A surface that mixes charged side chains with exposed nonpolar groups poses a double problem: a binder must cover the nonpolar parts while compensating any charge it removes from water. The site considered here, on a bacterial DUF3892 domain-containing protein, is of this kind. Its strands and loops place arginine, lysine and aspartate close to proline and valine.

Target sequence: MTTTHQVTCHTPDNNDADRRIQGLGGPDGGGWYQPLDYLIAGIESGAYKLWTVSPDGKSVWIVVAQRPNGRKYLKTDPDGVEPNNLLALRRCQ

Starting minibinder, 89 residues: MPYDWDTDAIAAIFRKYADIDSIIATNDYADGYVSLEIRKGGKKLYSDLYPKEIEDLLEWDENAGDEEAARQARDYVQSTVALIEGEKQ

Here is the predicted structure of the unmutated complex.
Amino acid sequence: MTTTHQVTCHTPDNNDADRRIQGLGGPDGGGWYQPLDYLIAGIESGAYKLWTVSPDGKSVWIVVAQRPNGRKYLKTDPDGVEPNNLLALRRCQ
Amino acid sequence: MPYDWDTDAIAAIFRKYADIDSIIATNDYADGYVSLEIRKGGKKLYSDLYPKEIEDLLEWDENAGDEEAARQARDYVQSTVALIEGEKQ
């Protein structure tokens, strides 16, 4: 059974121009934070799905994307006009 | 926002150099990049192009009368699209 978890915060990676994010966090289970590679493995294995709330209040899925060099990262599922909402999240404490 | 990339031109370059079913290219005005959604053979690829890469791709295609520029554009596009097939058919 695939669980779903809200993402509410991020940590930036200013030294990684391809991925731009070190990890994501959310409120489930009293609070969680995981690095990007951990989360990508979980999403790709089907263990869970991640979502966040865009500035317009709409829930959006978080998807695995790839830079042209093949390096994987996470972004919000594009809906045609919205920016990548992960970098707009507050920083994790 | 300072950049409003010609997303139609970017999409056309991808169609020119690769066999794909569809592409949607969208400006991300907050960060100045272009978000791509590429579909081929029932599979989907999400990828972002950053300003330097967008500038390079547009310049290579503009100068595609030169064999090296055309090769650069083609290699870039094909290696990007090949990510779909690298996840196995």

All structures and changes in binding described here are computational predictions, not experimental observations. Each mutant is made from, and compared with, the best binder so far, called the incumbent.

## Mutant 1: Ser47Glu/Thr80Phe

Ser47, in binder strand 3, hydrogen-bonds to the backbone of target Gln66, while Thr80, in binder helix 3, grazes target Pro68. Predicted affinity for the Ser47Glu/Thr80Phe mutant goes down, and the starting design remains the incumbent. No reliable pose emerges, and the loss cannot be assigned to either substitution.

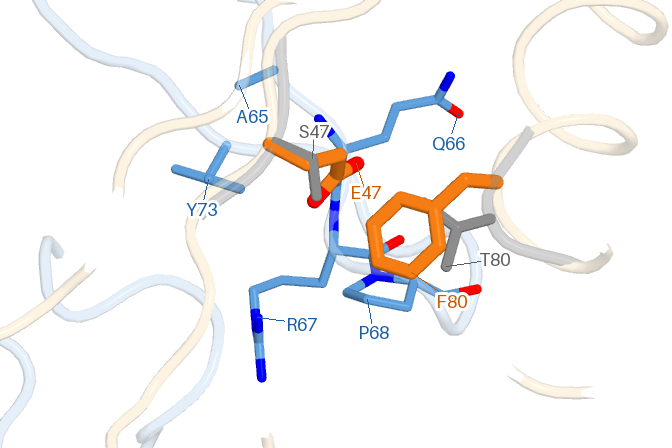
Ser47Glu/Thr80Phe is overlaid on the earlier pose, with old side chains in gray, new ones in orange, and target Ala65, Gln66, Arg67, Pro68 and Tyr73 in blue. Only one of the repeated predictions is pictured each time, with dashes for its possible hydrogen bonds; the text counts only contacts that most of the models share.

## Mutant 2: Tyr33Glu

Tyr33, in binder strand 2, lies against target Arg20 and hydrogen-bonds to it. Following Tyr33Glu, the target is predicted to be bound better than by the incumbent, and the substitution is kept.

Glu33 forms a salt bridge with target Arg67, which loses its bridge to binder Glu53. Binder Leu49 now meets target Pro68, and binder Tyr50 gains a hydrogen bond to target Asp18. A carboxylate probably suits a position within reach of both arginines.

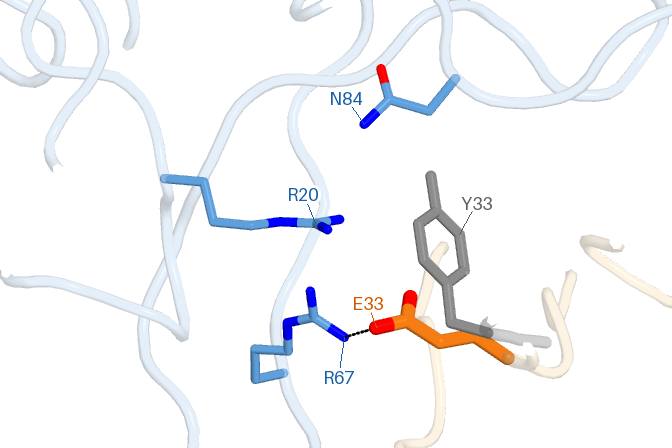
Tyr33Glu is shown with target Arg20, Arg67 and Asn84.

## Mutant 3: Tyr76Val

Tyr76, in binder helix 3, rests on target Pro68. After Tyr76Val, the modelled binder holds the target more loosely than the incumbent does. Valine makes no lasting contact and is probably too short to replace an aromatic ring against the proline.

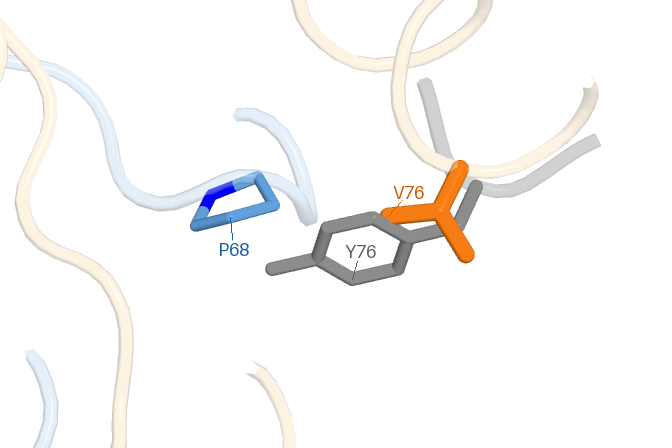
Tyr76Val is shown with target Pro68.

## Mutant 4: Asp28Leu

Asp28, in binder strand 1, sits against target Pro83. Given Asp28Leu, the model expects diminished binding. Leucine only brushes target Glu82, and binder Asp48 loses its packing against target Lys75, although binder Glu33 gains a salt bridge to target Arg20. The lost packing may outweigh that gain.

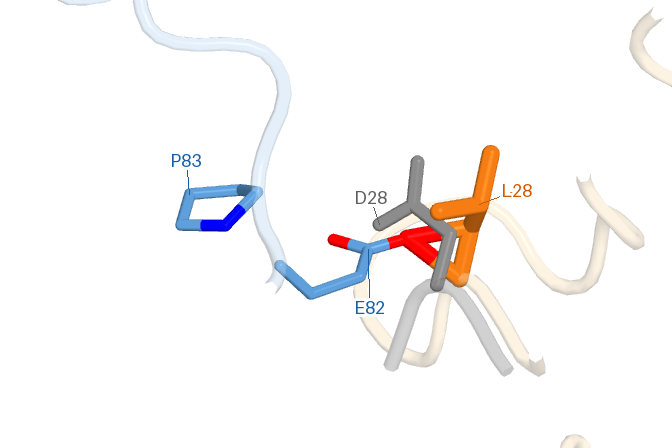
Asp28Leu is shown with target Glu82 and Pro83.

## Mutant 5: Leu49Glu

Leu49, in binder strand 3, makes nonpolar contact with target Pro68. Predicted affinity for the Leu49Glu mutant falls sharply. The complex cannot be modelled with confidence, but a likely cost is the placement of a charge against a proline ring that cannot compensate it.

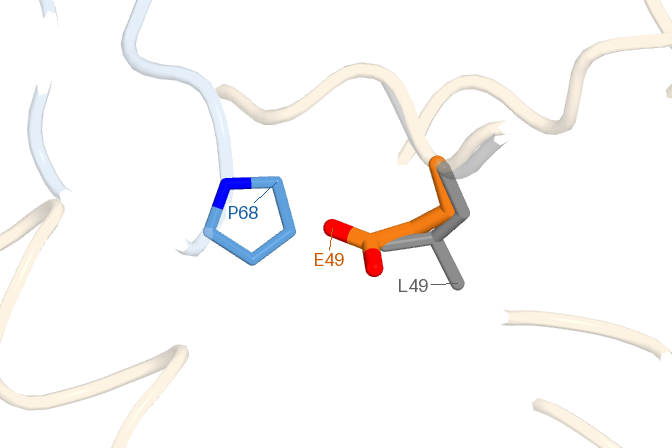
Leu49Glu is overlaid on the earlier pose beside target Pro68.

## Mutant 6: Ser35Asp/Tyr50Asp

Ser35, in binder strand 2, hydrogen-bonds to target Lys75. Binder loop residue Tyr50 hydrogen-bonds to target Ala17 and Asp18 and leans on target Arg67. Following Ser35Asp/Tyr50Asp, the target is predicted to be bound far worse than by the incumbent. The pose is uncertain. Repulsion between binder Asp50 and target Asp18 is plausible, but the effects of the two substitutions cannot be separated.

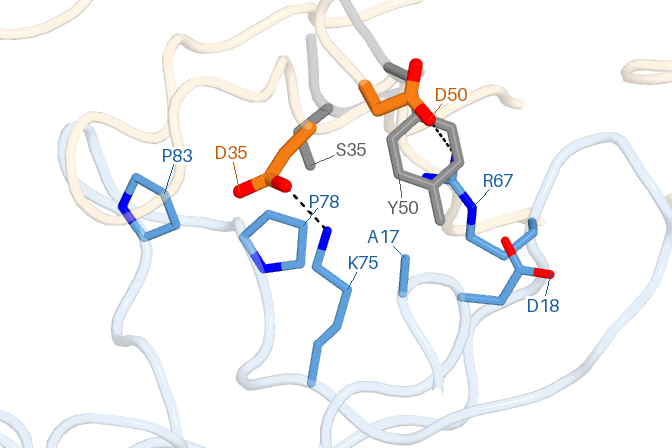
Ser35Asp/Tyr50Asp is shown with target Ala17, Asp18, Arg67, Lys75, Pro78 and Pro83.

## Mutant 7: Tyr76Asn

A small amide replaces the ring of binder Tyr76, which lies on target Pro68. After Tyr76Asn, the binder is expected to hold the target more loosely than the incumbent does. No dependable structure results, but, as with valine, the missing aromatic surface is a reasonable explanation.

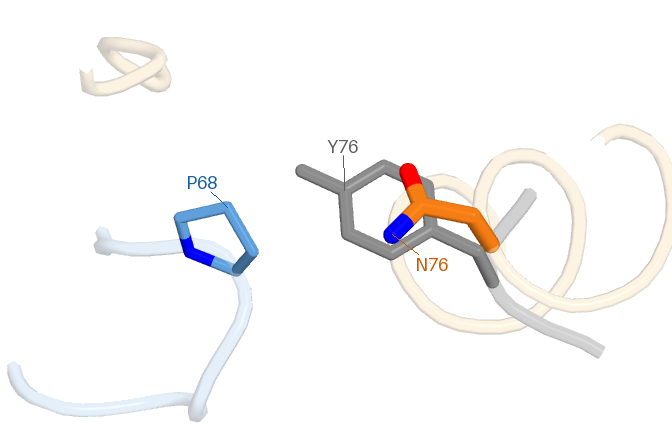
Tyr76Asn is shown with target Pro68.

## Mutant 8: Ser35Lys/Tyr76Val

Binder Ser35 hydrogen-bonds to target Lys75, and binder Tyr76 contacts target Pro68. Given Ser35Lys/Tyr76Val, the model expects greatly diminished binding. The binder cannot be placed reliably. The loss exceeds that of Tyr76Val alone, suggesting that Lys35 adds a penalty, perhaps by crowding or repelling target Lys75.

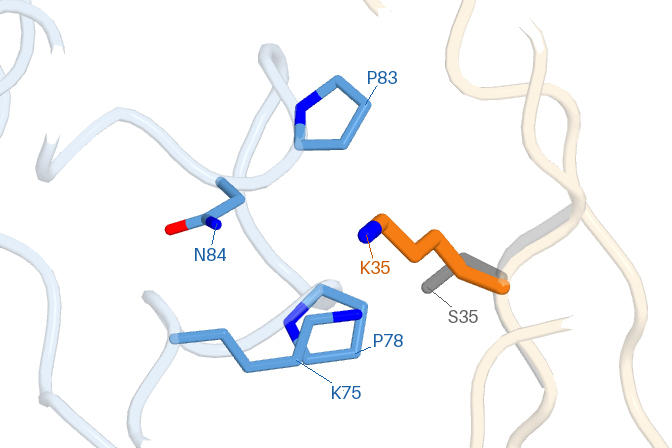
Ser35Lys is overlaid on the earlier pose with target Lys75, Pro78, Pro83 and Asn84.

## Mutant 9: Asp31His/Tyr50Thr

Both positions lie in binder loops. Asp31 forms a salt bridge with target Arg20, and Tyr50 contacts target Ala17, Asp18 and Arg67. Predicted affinity for the Asp31His/Tyr50Thr mutant goes up, and both substitutions are carried forward.

His31 hydrogen-bonds to target Arg20 and packs against it and target Asn85, whereas Thr50 keeps only a light contact with target Arg67. Binder Glu33 gains a salt bridge to target Arg20, possibly making up for the one lost. Neither substitution can be credited alone.

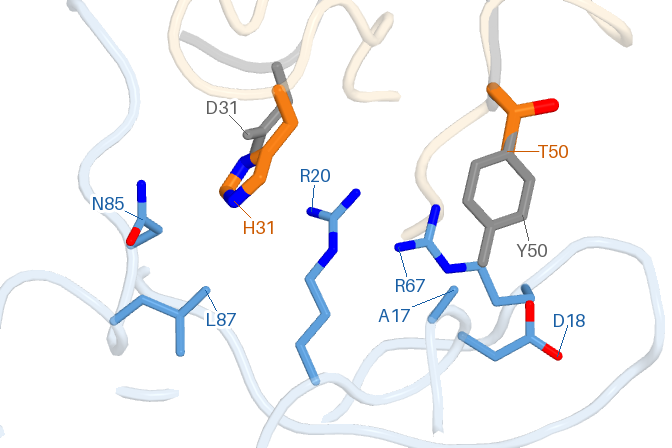
Asp31His/Tyr50Thr is shown with target Ala17, Asp18, Arg20, Arg67, Asn85 and Leu87.

## Mutant 10: Glu37Val

Glu37, in binder strand 2, lies near another carboxylate, that of target Asp77. Following Glu37Val, the target is predicted to be bound better than by the incumbent, and the mutant takes its place. Valine lightly touches target Pro78 and Asp79, and binder Glu53 settles against target Pro68. Because valine's own contacts are slight, relief of charge repulsion is the likelier cause.

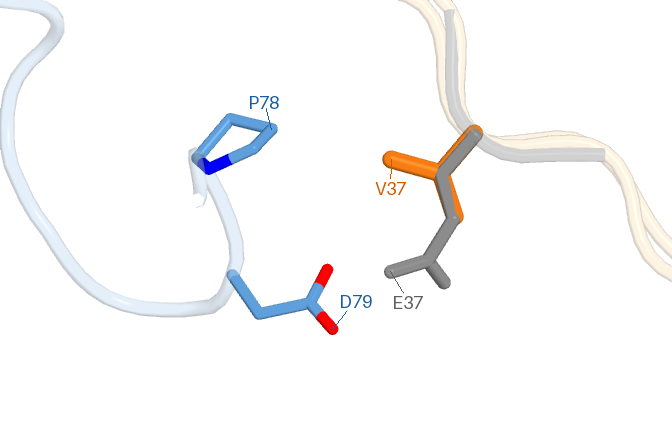
Glu37Val is shown with target Pro78 and Asp79.

## Mutant 11: Leu49Lys/Tyr76His

Binder Leu49 and Tyr76 both lie against target Pro68. After Leu49Lys/Tyr76His, the modelled binder holds the target far more loosely than the incumbent does.

Both new side chains scarcely reach the proline, and Lys49 also skims target Arg67. Binder Glu53 and Thr80 lose their packing against target Pro68, as does binder Leu83 against target Gly70. The more polar pair appears to loosen the whole cluster around the proline.

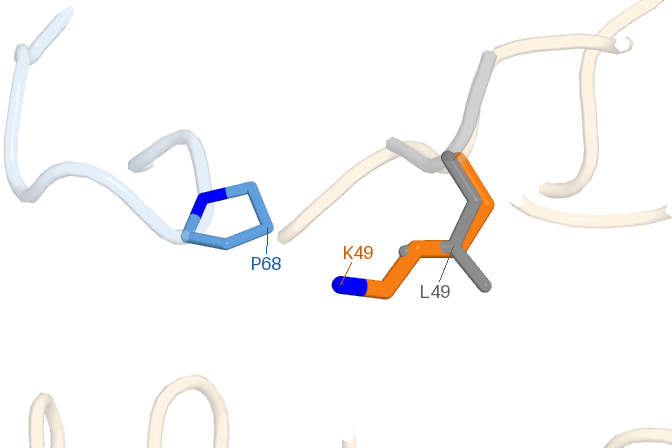
Leu49Lys is shown with target Pro68.

## Mutant 12: Asp48Gln

Asp48, in binder strand 3, makes backbone hydrogen bonds with target Arg67 and Tyr73 and a further hydrogen bond to that tyrosine. It also lies against target Lys75 in a salt bridge. Given Asp48Gln, the model expects greatly diminished binding.

Glutamine makes only a hydrogen bond to target Lys75, while binder Leu45 gains contact with target Gln66. The network probably depends on both the charge and the short reach of aspartate.

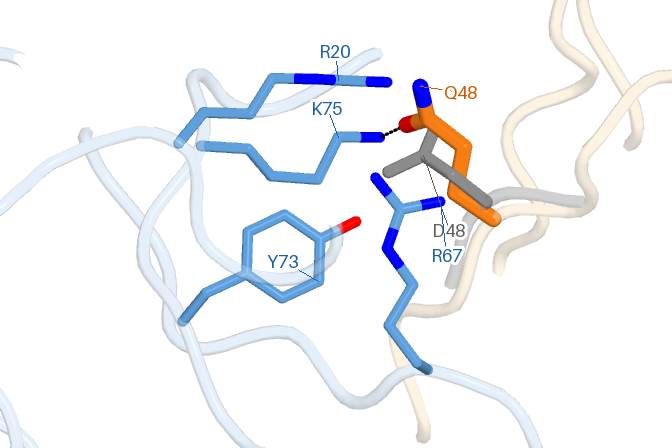
Asp48Gln is shown with target Arg20, Arg67, Tyr73 and Lys75.

## Mutant 13: Tyr76Phe/Glu87Val

Binder Tyr76 rests on target Pro68, and binder loop residue Glu87 grazes target Lys72. Predicted affinity for the Tyr76Phe/Glu87Val mutant rises, and it becomes the incumbent.

Phe76 preserves the proline contact, Val87 brushes target Gln66, and binder Leu45 now packs against that glutamine. The tyrosine hydroxyl appears dispensable, although the gain could come from either substitution.

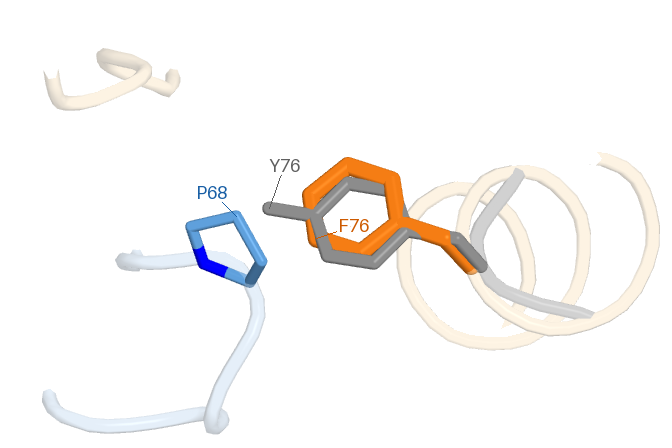
Tyr76Phe is shown with target Pro68.

## Mutant 14: Thr50Ile

Binder loop residue Thr50 makes only marginal contact with target Arg67. Following Thr50Ile, the target is predicted to be bound far worse than by the incumbent. No trustworthy pose is obtained, and the slight contact made by threonine does not explain so large a loss.

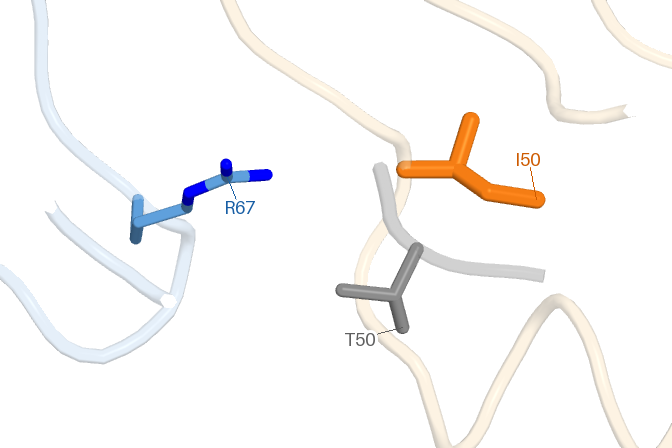
Thr50Ile is overlaid on the earlier pose beside target Arg67.

## Mutant 15: Thr80Met

In the incumbent, Thr80 of helix 3 sits against target Pro68. After Thr80Met, the binder is expected to hold the target about as tightly as the incumbent does, and threonine is retained.

Methionine keeps the proline contact. Binder Ser47 gains a backbone hydrogen bond to target Lys75, while binder Asp48 loses packing against target Tyr73 and Lys75. These changes may offset one another.

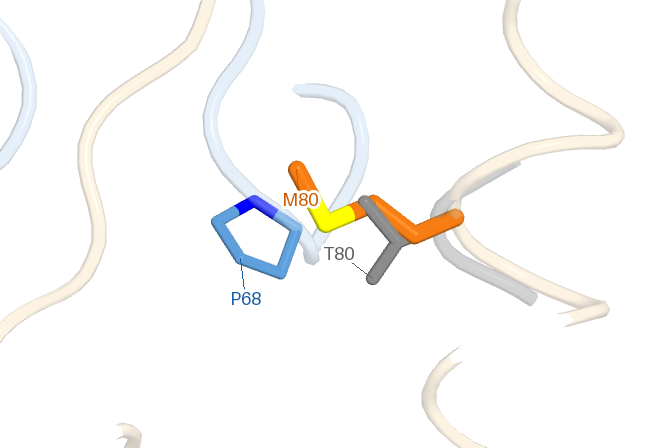
Thr80Met is shown with target Pro68.

## Mutant 16: Ser47Asn

Ser47, in binder strand 3, hydrogen-bonds to the backbone of target Gln66. Given Ser47Asn, the model expects greatly diminished binding. Asparagine keeps that bond and adds contact with target Pro68, so the contacts do not account for the result. A side chain larger than serine may fit poorly where the two chains pair.

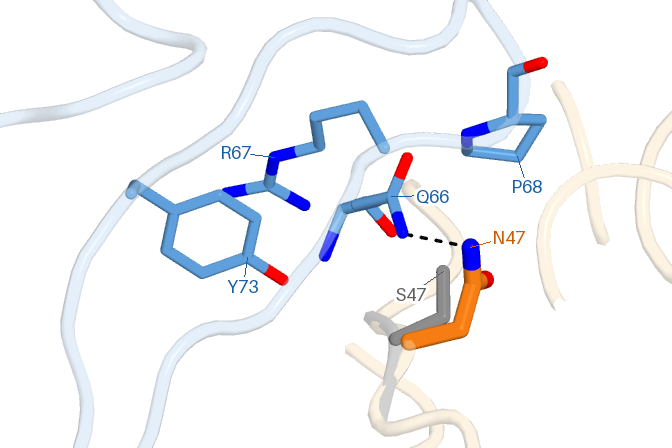
Ser47Asn is shown with target Gln66, Arg67, Pro68 and Tyr73.

## Mutant 17: Leu49Lys

Binder Leu49, which contacts target Pro68, is changed to lysine with no accompanying substitution. Predicted affinity for the Leu49Lys mutant drops steeply. Its placement on the target is uncertain. Since either charge is strongly disfavored here, the position probably needs a nonpolar side chain.

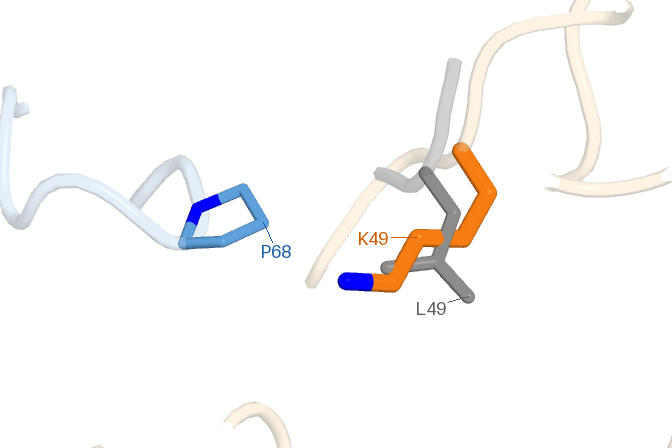
The single substitution Leu49Lys is shown with target Pro68.

## Final design

The best design is mutant 13, which carries Asp31His/Tyr33Glu/Glu37Val/Tyr50Thr/Tyr76Phe/Glu87Val. It is predicted to bind far better than the starting design, and its interface is modelled with confidence.

Final sequence: MPYDWDTDAIAAIFRKYADIDSIIATNDYAHGEVSLVIRKGGKKLYSDLTPKEIEDLLEWDENAGDEEAARQARDFVQSTVALIEGVKQ

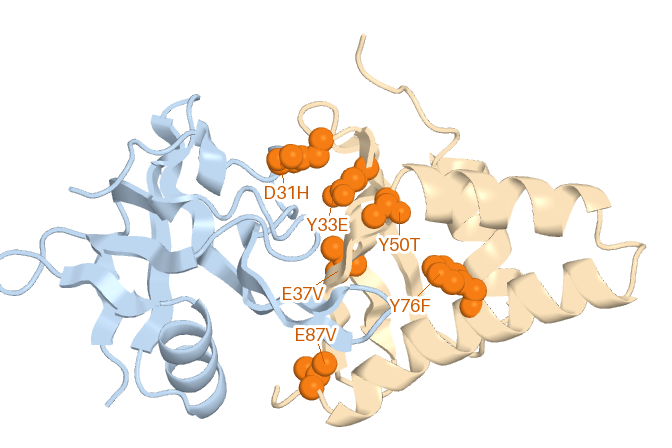
The final complex is shown with the target in pale blue, the binder in pale orange, and side chains that differ from the start as orange spheres.

## What the predictions favor

The modelled interface is built on binder strand 3. There, Tyr46 pairs backbone to backbone with target Gln66 and lies against target Val63, Ala65, Asp77 and Pro78, although it is never varied. Alongside it, the predictions favor a small serine at binder position 47 and an aspartate at 48 that engages target Tyr73 and Lys75.

Around target Pro68, they favor nonpolar cover, with leucine at binder position 49 and an aromatic ring such as phenylalanine at 76. Binder Glu53, Thr80 and Leu83 complete this cluster, and position 80 also accepts methionine.

Elsewhere, they favor matching the local charge. Binder Glu33 bridges target Arg20 and Arg67, binder Ser35 hydrogen-bonds to target Lys75, and an uncharged valine at binder position 37 avoids repelling target Asp77. Binder His31 and Thr50 are supported as a pair.

The predictions argue against a charge at binder position 49, an acid at 37, valine or asparagine at 76, and amide replacements at 47 or 48. They also disfavor leucine at 28 and isoleucine at 50, so nonpolar side chains are best reserved for positions that face nonpolar target surface.